Residue replacements in a nanobody against an isochorismatase family protein

The target is an isochorismatase family protein from an Acidobacteriota bacterium.

Target sequence: MKHPSILNPRRAALAVIDMQEAFRPMIEGFADYAQRIAVLVQACRTLNVPILVTEQYPKGLGHTVAEIAAHLPEDLTPLEKLTFSACGVQEFDTQLRERHAEQVIVCGIEAHICVSQTVHDLLRLGYQVQLASDAIAARLPQNRDVALQKMTSHGAVMSSVEMAVFELCGAAGTDEFKQIQRLVKELR

Starting nanobody, numbered sequentially along the chain: QVQLQESGGGLVQAGGSLRLSCKASGILSDSYLLTWYRQAPGKERELVALILYGDLTVTVDSVKGRFTISRDNVQNTVYLEMNNLKPEDTAVYYCNAIDLDTGEEYWGQGTQVTVSS

Folding the sequences together gives this model.
């Protein structure tokens, strides 16, 4: 029996928040963040971890960037929202509950706006939230830093893409582990 | 409830300029997504420009470099500065606001812009 803060692929879900084209020129290192999220998405697919994707006002801000979208399940439809928090879209919570998610891995943008408000709502709803901190960004680095501090102060668990992926995988010596190793090498 | 009222439309010759204003009855905080739309005769309403989070602006390609969206928080007003106007810019222009805390959407009644050749 593992500590409750270790990710379990049967109880986890991934939430990708607002990784849309309009933000690409505004966030320093956006391509690196998108690549890390693409790795996380592929790992979750390999391990059968459910994935949710949100888009803020996509008719004005564009859709989820191709680096990530290319790896999403074909039947996944991003959840469009007009609210800061993803929990303002009832389908977001509904999908988490239908998949029996207890742990939510969060990545995306912006750390201090939609990410932070989504994380706080998830914590209020009783989910364990894991922050893939190297896959959470903001236009100004100090806002990212403040947001991570606030979320952890209120009970979110600090993590990283590589940490989350290996916790979900759980063991060496499997076919899944070999696939996960290959994916993680892309982070280097 | 927020009420939006556009003004500044009119008839202008091609190459000319207009500044549209959208005054709100309540405070337009940075929590509002603010958008200008337009609708030409016989066509669907289309997005022209937006402000998100008070400072992120997006302008569609067809008007990029000619139109600028801005806001004045003290006056509770959103502007659309339109330069080098073309006949194809002829449309009713609508102001839109979405309260990102609640998801509630508000529309103005529109102001006509007519660009003659």
């Amino acid at each position: 029996m593992k500590h409750p803060s270790i990710l379990n692929p049967r109880r986890a879900a991934l939430a990708v928040i607002d990784m849309q084209e309009a933000f690409r020129p505004m966030i320093e290192g956006f391509a690196d963040y998108a690549q890390r999220i693409a790795v996380l998405v592929q790992a979750c697919r390999t391990l059968n971890v459910p994935i949710l994707v949100t888009e803020q006002y996509p008719k004005g801000l564009g859709h989820t960037v191709a680096e990530i979208a290319a790896h999403l399940p074909e039947d996944l439809t991003p959840l469009e929202k007009l609210t800061f928090s993803a929990c303002g879209v009832q389908e977001f919570d509904t999908q988490l509950r239908e998949r029996h998610a207890e742990q939510v891995i969060v990545c995306g943008i912006e750390a201090h706006i939609c990410v932070s408000q989504t994380v706080h709502d998830l914590l209020r709803l009783g989910y364990q939230v894991q922050l893939a901190s190297d896959a959470i960004a903001a236009r100004l680095p100090q806002n990212r830093d403040v947001a991570l501090q606030k979320m952890t102060s209120h009970g979110a668990v600090m993590s990283s893409v590589e940490m989350a992926v290996f916790e979900l995988c759980g063991a060496a010596g499997t076919d899944e582990f070999k696939q996960i190793q290959r994916l993680v090498k892309e982070l280097r | 409830q927020v009420q939006l009222q556009e003004s500044g439309g009119g008839l202008v010759q091609a190459g000319g300029s207009l500044r549209l204003s959208c005054k709100a009855s309540g405070i337009l905080s940075d929590s509002y997504l603010l958008t200008w739309y337009r609708q030409a005769p016989g066509k669907e309403r289309e997005l022209v420009a937006l402000i998100l989070y008070g400072d992120l602006t997006v302008t569609v390609d067809s008007v990029k470099g000619r139109f600028t969206i801005s806001r004045d928080n003290v006056q509770n007003t959103v502007y659309l500065e339109m330069n080098n106007l073309k006949p194809e810019d002829t449309a009713v222009y609508y102001c839109n606001a979405i309260d990102l805390d609640t998801g509630e959407e508000y529309w103005g009644q529109g102001t006509q812009v007519t660009v003659s050749s």

All structures and outcomes here come from computation, not from measurements of binding.

The first mutant is L100→H + D101→Y, in the binder's CDR3. Both original residues touch target F84, and L100 also contacts target L82 and makes a backbone hydrogen bond with F84. The pair underperforms the starting design in silico. H100 hydrogen-bonds to target Q56 and the L82 backbone, but the backbone bond to F84 disappears, and binder Y101 and S31 lack contact with that ring. Poorer coverage of F84 may outweigh the new bonds.

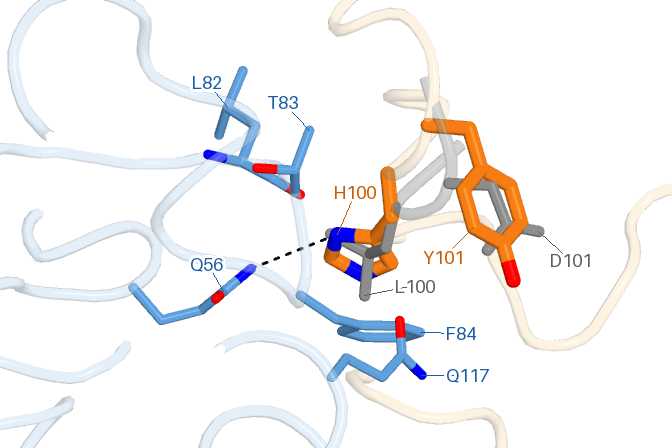
Binder L100→H + D101→Y near target Q56, L82 and F84, with old side chains gray, new ones orange and target residues blue. Each close-up shows one of several predicted models, with close polar atoms joined by dashes; the text follows the consensus of the predictions, so the two can differ.

L52→I + L56→Y + I98→K + L100→Y spans two binder loops. In CDR2, L52 touches target F23 and L61, and L56 touches F23, M26 and R139. In CDR3, I98 meets target Y57 and L82, and L100 meets L82 and F84. Predicted binding is sharply reduced, with no reliable placement of the binder. Added bulk or a charge among hydrophobic groups could be responsible.

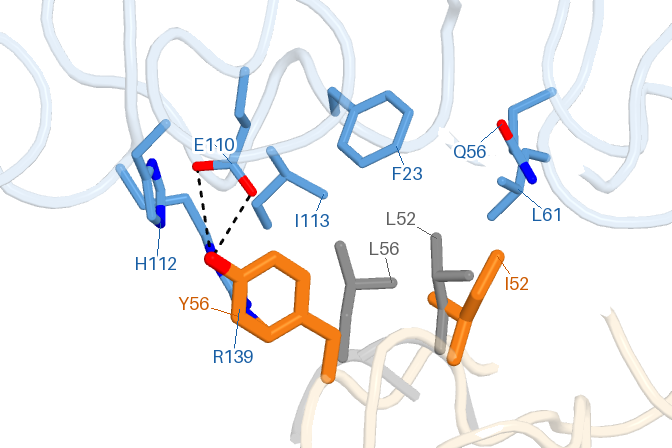
Binder L56→Y and L52→I with target F23, L61 and R139.

In L56→M + D101→Y, the binder's leucine starts against target F23, M26 and R139, and its aspartate against F84. The mutant comes out behind in the prediction. M56 keeps the leucine's partners and adds target A22, while Y101 touches F84, so the contacts do not explain the decline. The starting design remains the baseline.

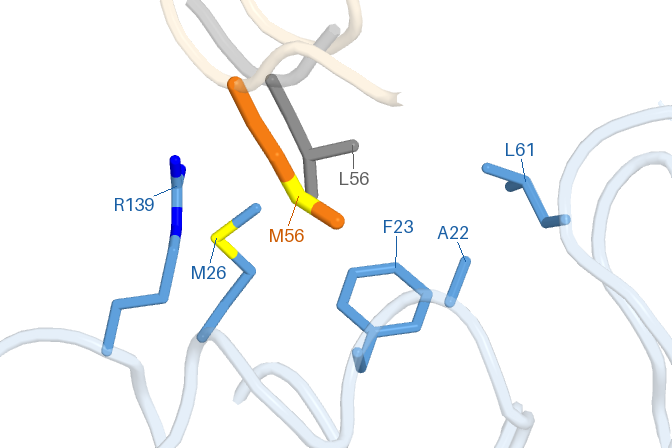
Binder L56→M beside target A22, F23, M26 and R139.

S31→N + L52→I + Y53→F + L56→F alters CDR1 and CDR2. Binder S31 touches target F84, Y53 lies against F23, F84 and I113, and both leucines contact F23. Predicted binding is essentially unchanged, and the baseline stays. F53 keeps the tyrosine's partners, F56 adds target A22 and L61, and I52 trades F23 for Q56. However, N31 only grazes F84, binder I98 loses its contacts, and L100 loses its backbone bond. Gains and losses may cancel.

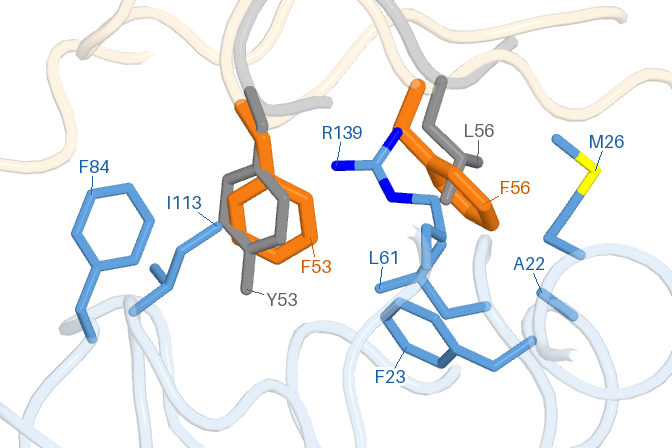
Binder Y53→F and L56→F among target F23, M26, F84 and I113.

S31→N + L100→H replaces two binder neighbors of target F84, including the leucine bonded to its backbone. The mutant is about level with the baseline in silico and is not kept. N31 sits at the edge of contact, while H100 touches the ring and bonds to the target L82 backbone instead. One hydrogen bond plausibly substitutes for the other.

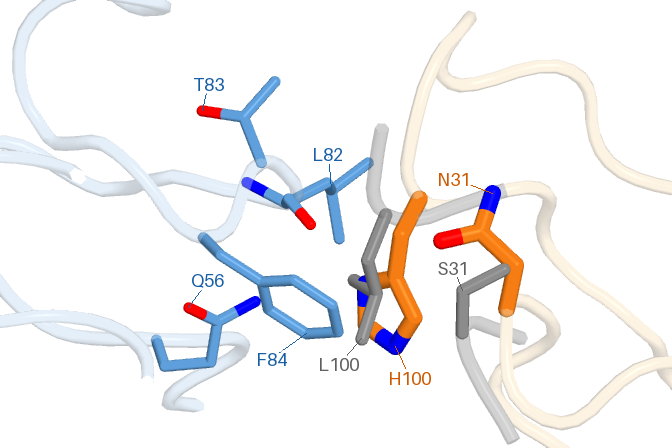
Binder L100→H and S31→N near target L82, T83 and F84.

Next is L52→V + Y53→L + D55→L + L100→K. Binder L52, Y53 and L100 cover hydrophobic target residues, including F23 and F84, and D55 forms a salt bridge with target R139. The combination is computed to be strongly unfavorable. The model finds no dependable binding mode, perhaps because smaller side chains and a new charge disturb several contacts together.

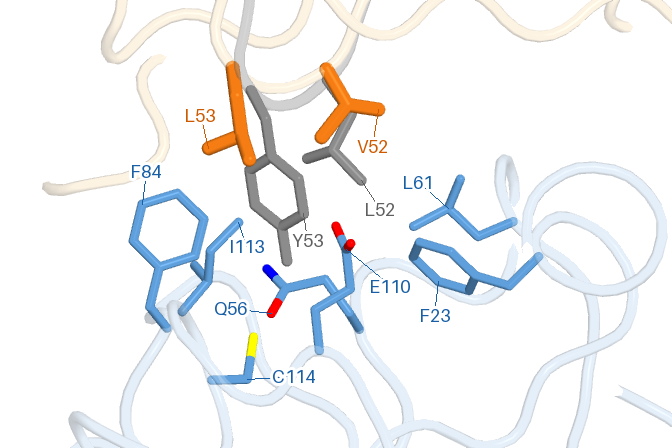
Binder Y53→L and L52→V with target F23, L61, F84 and I113.

D55→E lengthens the binder's CDR2 partner for target loop residue R139 by one methylene. This is predicted to impair binding severely, leaving the binder's position uncertain. Since the charge is the same, the geometry of the side chain probably matters.

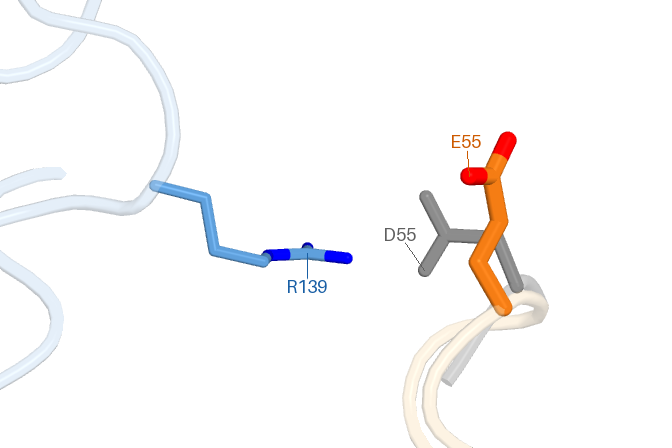
Binder D55→E next to target R139.

D55→W exchanges the same salt-bridging binder aspartate for a large, neutral aromatic residue. Predicted binding is improved, and this mutant becomes the baseline. W55 rests against target M26 and R139. An indole can lie along an arginine and cover a methionine, which may more than repay the lost ion pair.

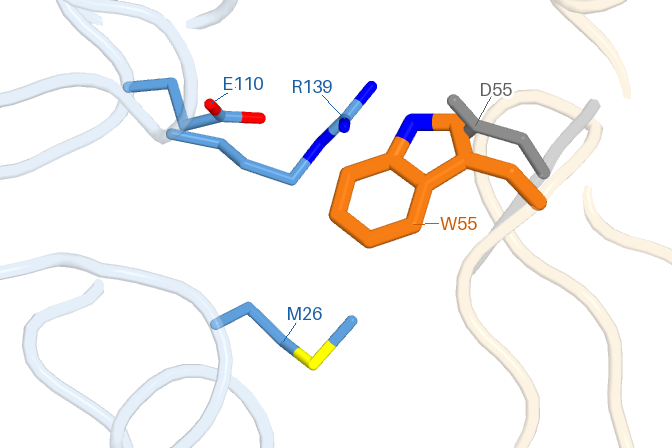
Binder D55→W with target M26, E110 and R139.

On the W55 baseline, L100→H alone replaces the binder leucine that touches target L82 and F84. The mutant falls far behind in the prediction. H100 retains the backbone bond to F84 and adds hydrogen bonds to target Q56 and the L82 backbone, although binder D101 loses contact with F84. These changes hardly account for so large a drop, and extra hydrogen bonds evidently guarantee nothing.

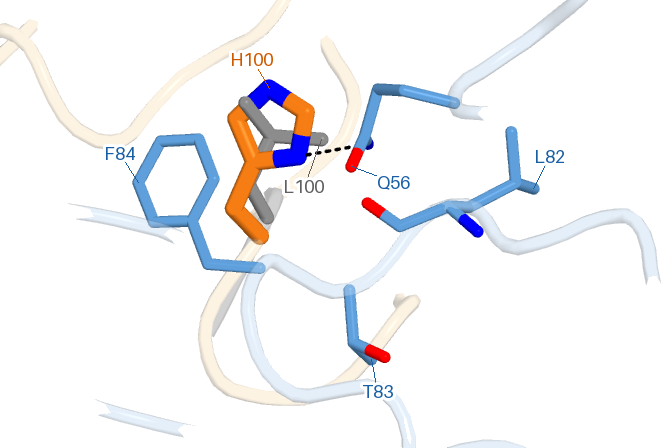
Binder L100→H among target Q56, L82, T83 and F84.

L33→A + T35→I + L50→D + L52→V changes the binder surface around target Y57. Binder L33 and L50 touch that tyrosine and T35 skims it, while L50 also meets target G60 and L61, and L52 meets F23 and L61. The mutant underperforms badly in silico and yields no trustworthy complex. Trimming hydrophobic side chains and burying a carboxylate are both plausible causes.

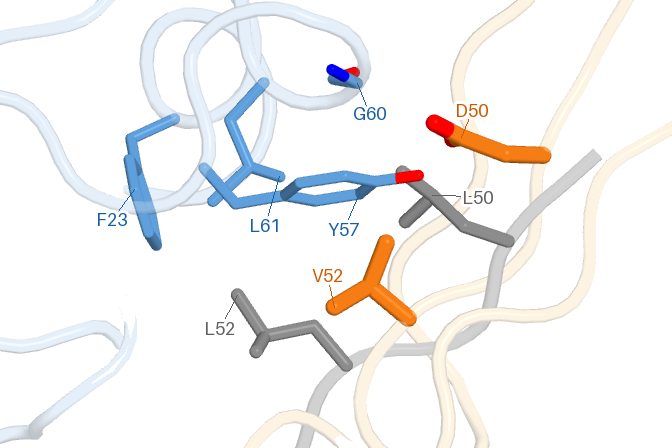
Binder L50→D and L52→V near target F23, Y57, G60 and L61.

Y53→K puts a flexible, charged chain in place of the binder's CDR2 ring, which in this baseline touches target F84 and I113. Predicted binding is greatly reduced. K53 keeps only I113, and neighboring binder L52 loses target F23 and L61. The flat ring probably both covers this hydrophobic patch and helps seat the loop.

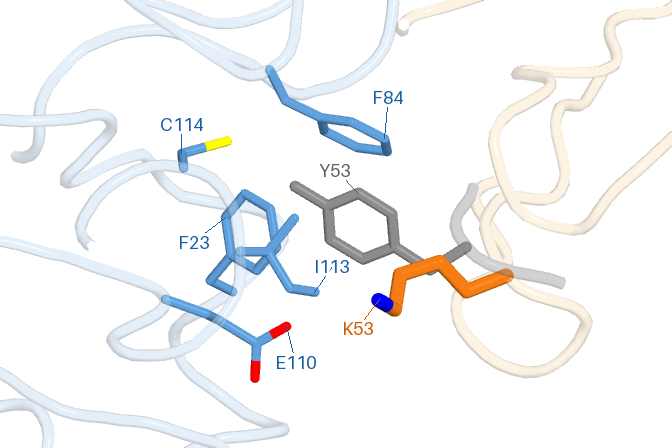
Binder Y53→K with target F23, F84 and I113.

In S31→V + L33→Y + L100→Q + G103→V, binder S31 and L100 start against target F84, L33 against Y57, and G103 just within reach of L82 and T83. The set is computed to be highly unfavorable. Without a credible bound structure, crowding at binder position 33 and lost hydrophobic contact at 100 remain guesses.

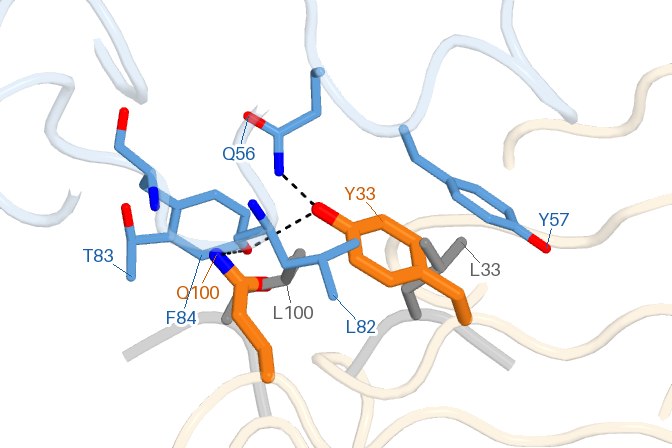
Binder L100→Q and L33→Y near target Y57, L82 and F84.

L52→I + W55→D + L56→M + D101→Y includes a return to the original aspartate. In the baseline, binder L52 touches target F23 and L61, W55 touches M26 and R139, L56 touches F23, and D101 touches F84. The mutant outperforms the baseline in silico and replaces it. D55 restores the salt bridge, M56 spans target A22, F23, M26 and R139, I52 meets Q56 and L61, and Y101 meets F84. Binder Y53 also gains target F23 and C114. Only I52 separates this sequence from the unfavorable L56→M + D101→Y mutant, so isoleucine helps in this setting, perhaps by adjusting how CDR2 sits.

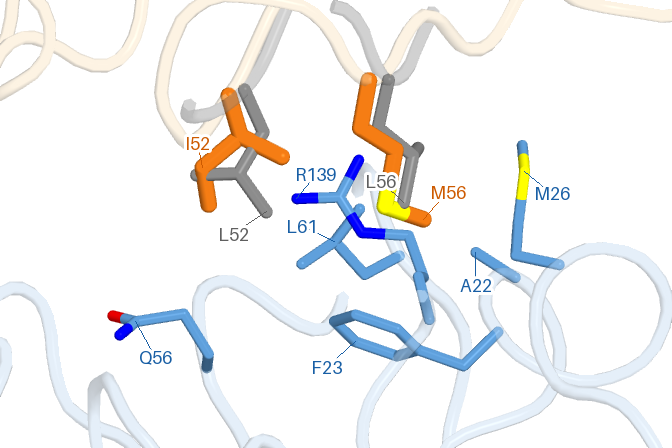
Binder L56→M and L52→I with target A22, F23, M26, Q56 and L61.

L33→Y + I52→G + D55→Y + L100→I replaces the binder residues facing target Y57, L61, R139 and F84, respectively. Predicted binding drops steeply. Y33 gains a hydrogen bond to target Q56, but G52 and Y55 make no lasting contact, and I100 lacks the backbone bond to F84. Binder S31, L47 and L50 also lose contacts, suggesting a widely loosened interface.

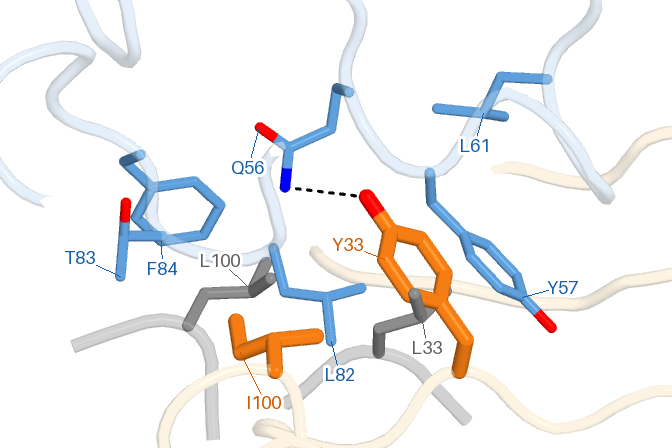
Binder L100→I and L33→Y among target Q56, Y57, L82 and F84.

L100→H + G103→E acts on CDR3, where binder L100 touches target L82 and F84 and G103 only brushes L82 and T83. The pair comes out ahead in the prediction and becomes the baseline. H100 hydrogen-bonds to target Q56 and the L82 backbone while touching F84, and E103 lies against L82 and T83. This comes despite lost contacts at binder S31, L50 and Y53. Because histidine has brought no gain in other settings, it may need support from E103 or the earlier replacements, though E103 is not tested alone.

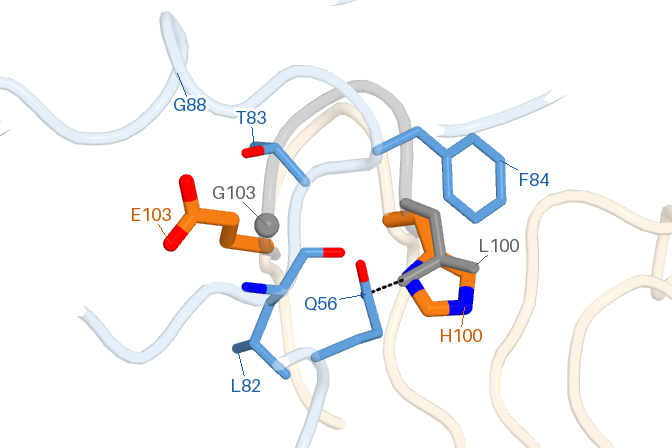
Binder L100→H and G103→E beside target Q56, L82, T83 and F84.

In L33→I + T35→Y + I52→Y + Y101→F, binder L33 and, faintly, T35 contact target Y57, while I52 touches L61 and Y101 touches F84. The mutant is predicted to impair binding greatly, and its docking is unresolved. The new tyrosines may be too large for the spaces they inherit.

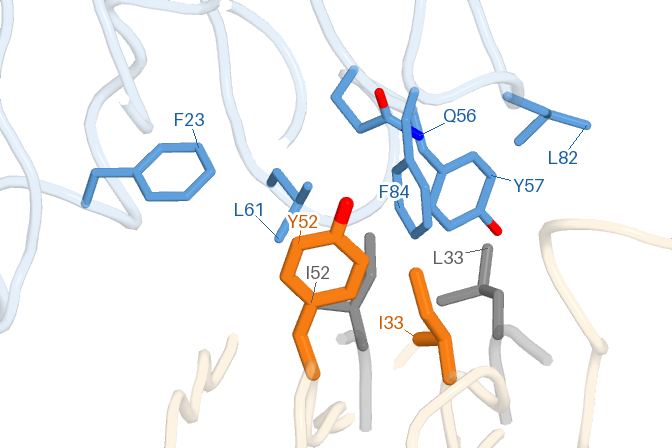
Binder I52→Y and L33→I near target F23, Y57 and L61.

L50→D + I52→F + Y53→W + Y101→V changes binder L50 against target Y57 and G60, I52 against L61, Y53 against F23, F84 and I113, and Y101 against F84. It lands far behind the baseline in the prediction, with no convincing bound arrangement. A carboxylate in a hydrophobic spot and bulkier rings in CDR2 could each contribute.

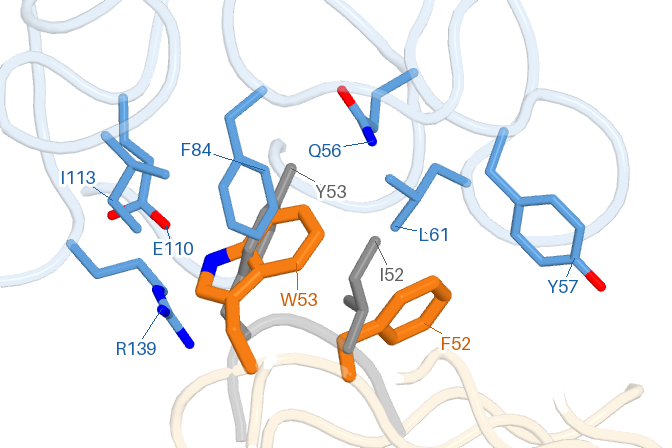
Binder Y53→W and I52→F with target L61, F84 and I113.

The best design overall carries L52→I + L56→M + L100→H + D101→Y + G103→E. It far outperforms the starting nanobody in silico, and its interface is modelled with confidence.

Final sequence: QVQLQESGGGLVQAGGSLRLSCKASGILSDSYLLTWYRQAPGKERELVALIIYGDMTVTVDSVKGRFTISRDNVQNTVYLEMNNLKPEDTAVYYCNAIDHYTEEEYWGQGTQVTVSS

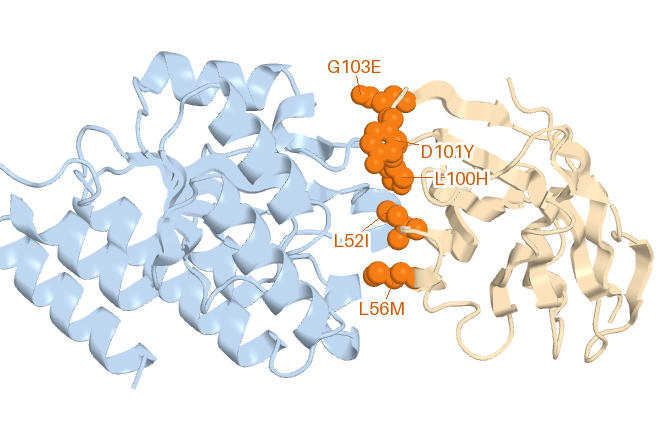
The final complex, with the target pale blue, the binder pale orange and side chains that differ from the start as orange spheres.

The predictions favor a binder that covers this target's hydrophobic surface with well-fitted side chains. Target Y57 is surrounded by binder L33, L47 and L50, with a hydrogen bond from framework Y37. In CDR2, the preferred arrangement has isoleucine at 52 against target L61, an aromatic ring at 53 against F23, F84 and I113, and methionine at 56 along the helical residues A22, F23 and M26. Target R139 accepts either aspartate or, in the one setting tested, tryptophan at binder position 55.

In CDR3, the favored combination covers target L82, T83 and F84 with binder I98, H100, Y101 and E103, and the histidine hydrogen-bonds to Q56 and the L82 backbone. These gains depend on context, since H100 alone and the M56 and Y101 pair are each computed to be unfavorable in earlier backgrounds.

The predictions argue most directly against lysine at binder position 53 and glutamate at 55. Aspartate at 50, tyrosine at 33, and either shrinking 52 or making it aromatic also look risky, although these appear only alongside other replacements.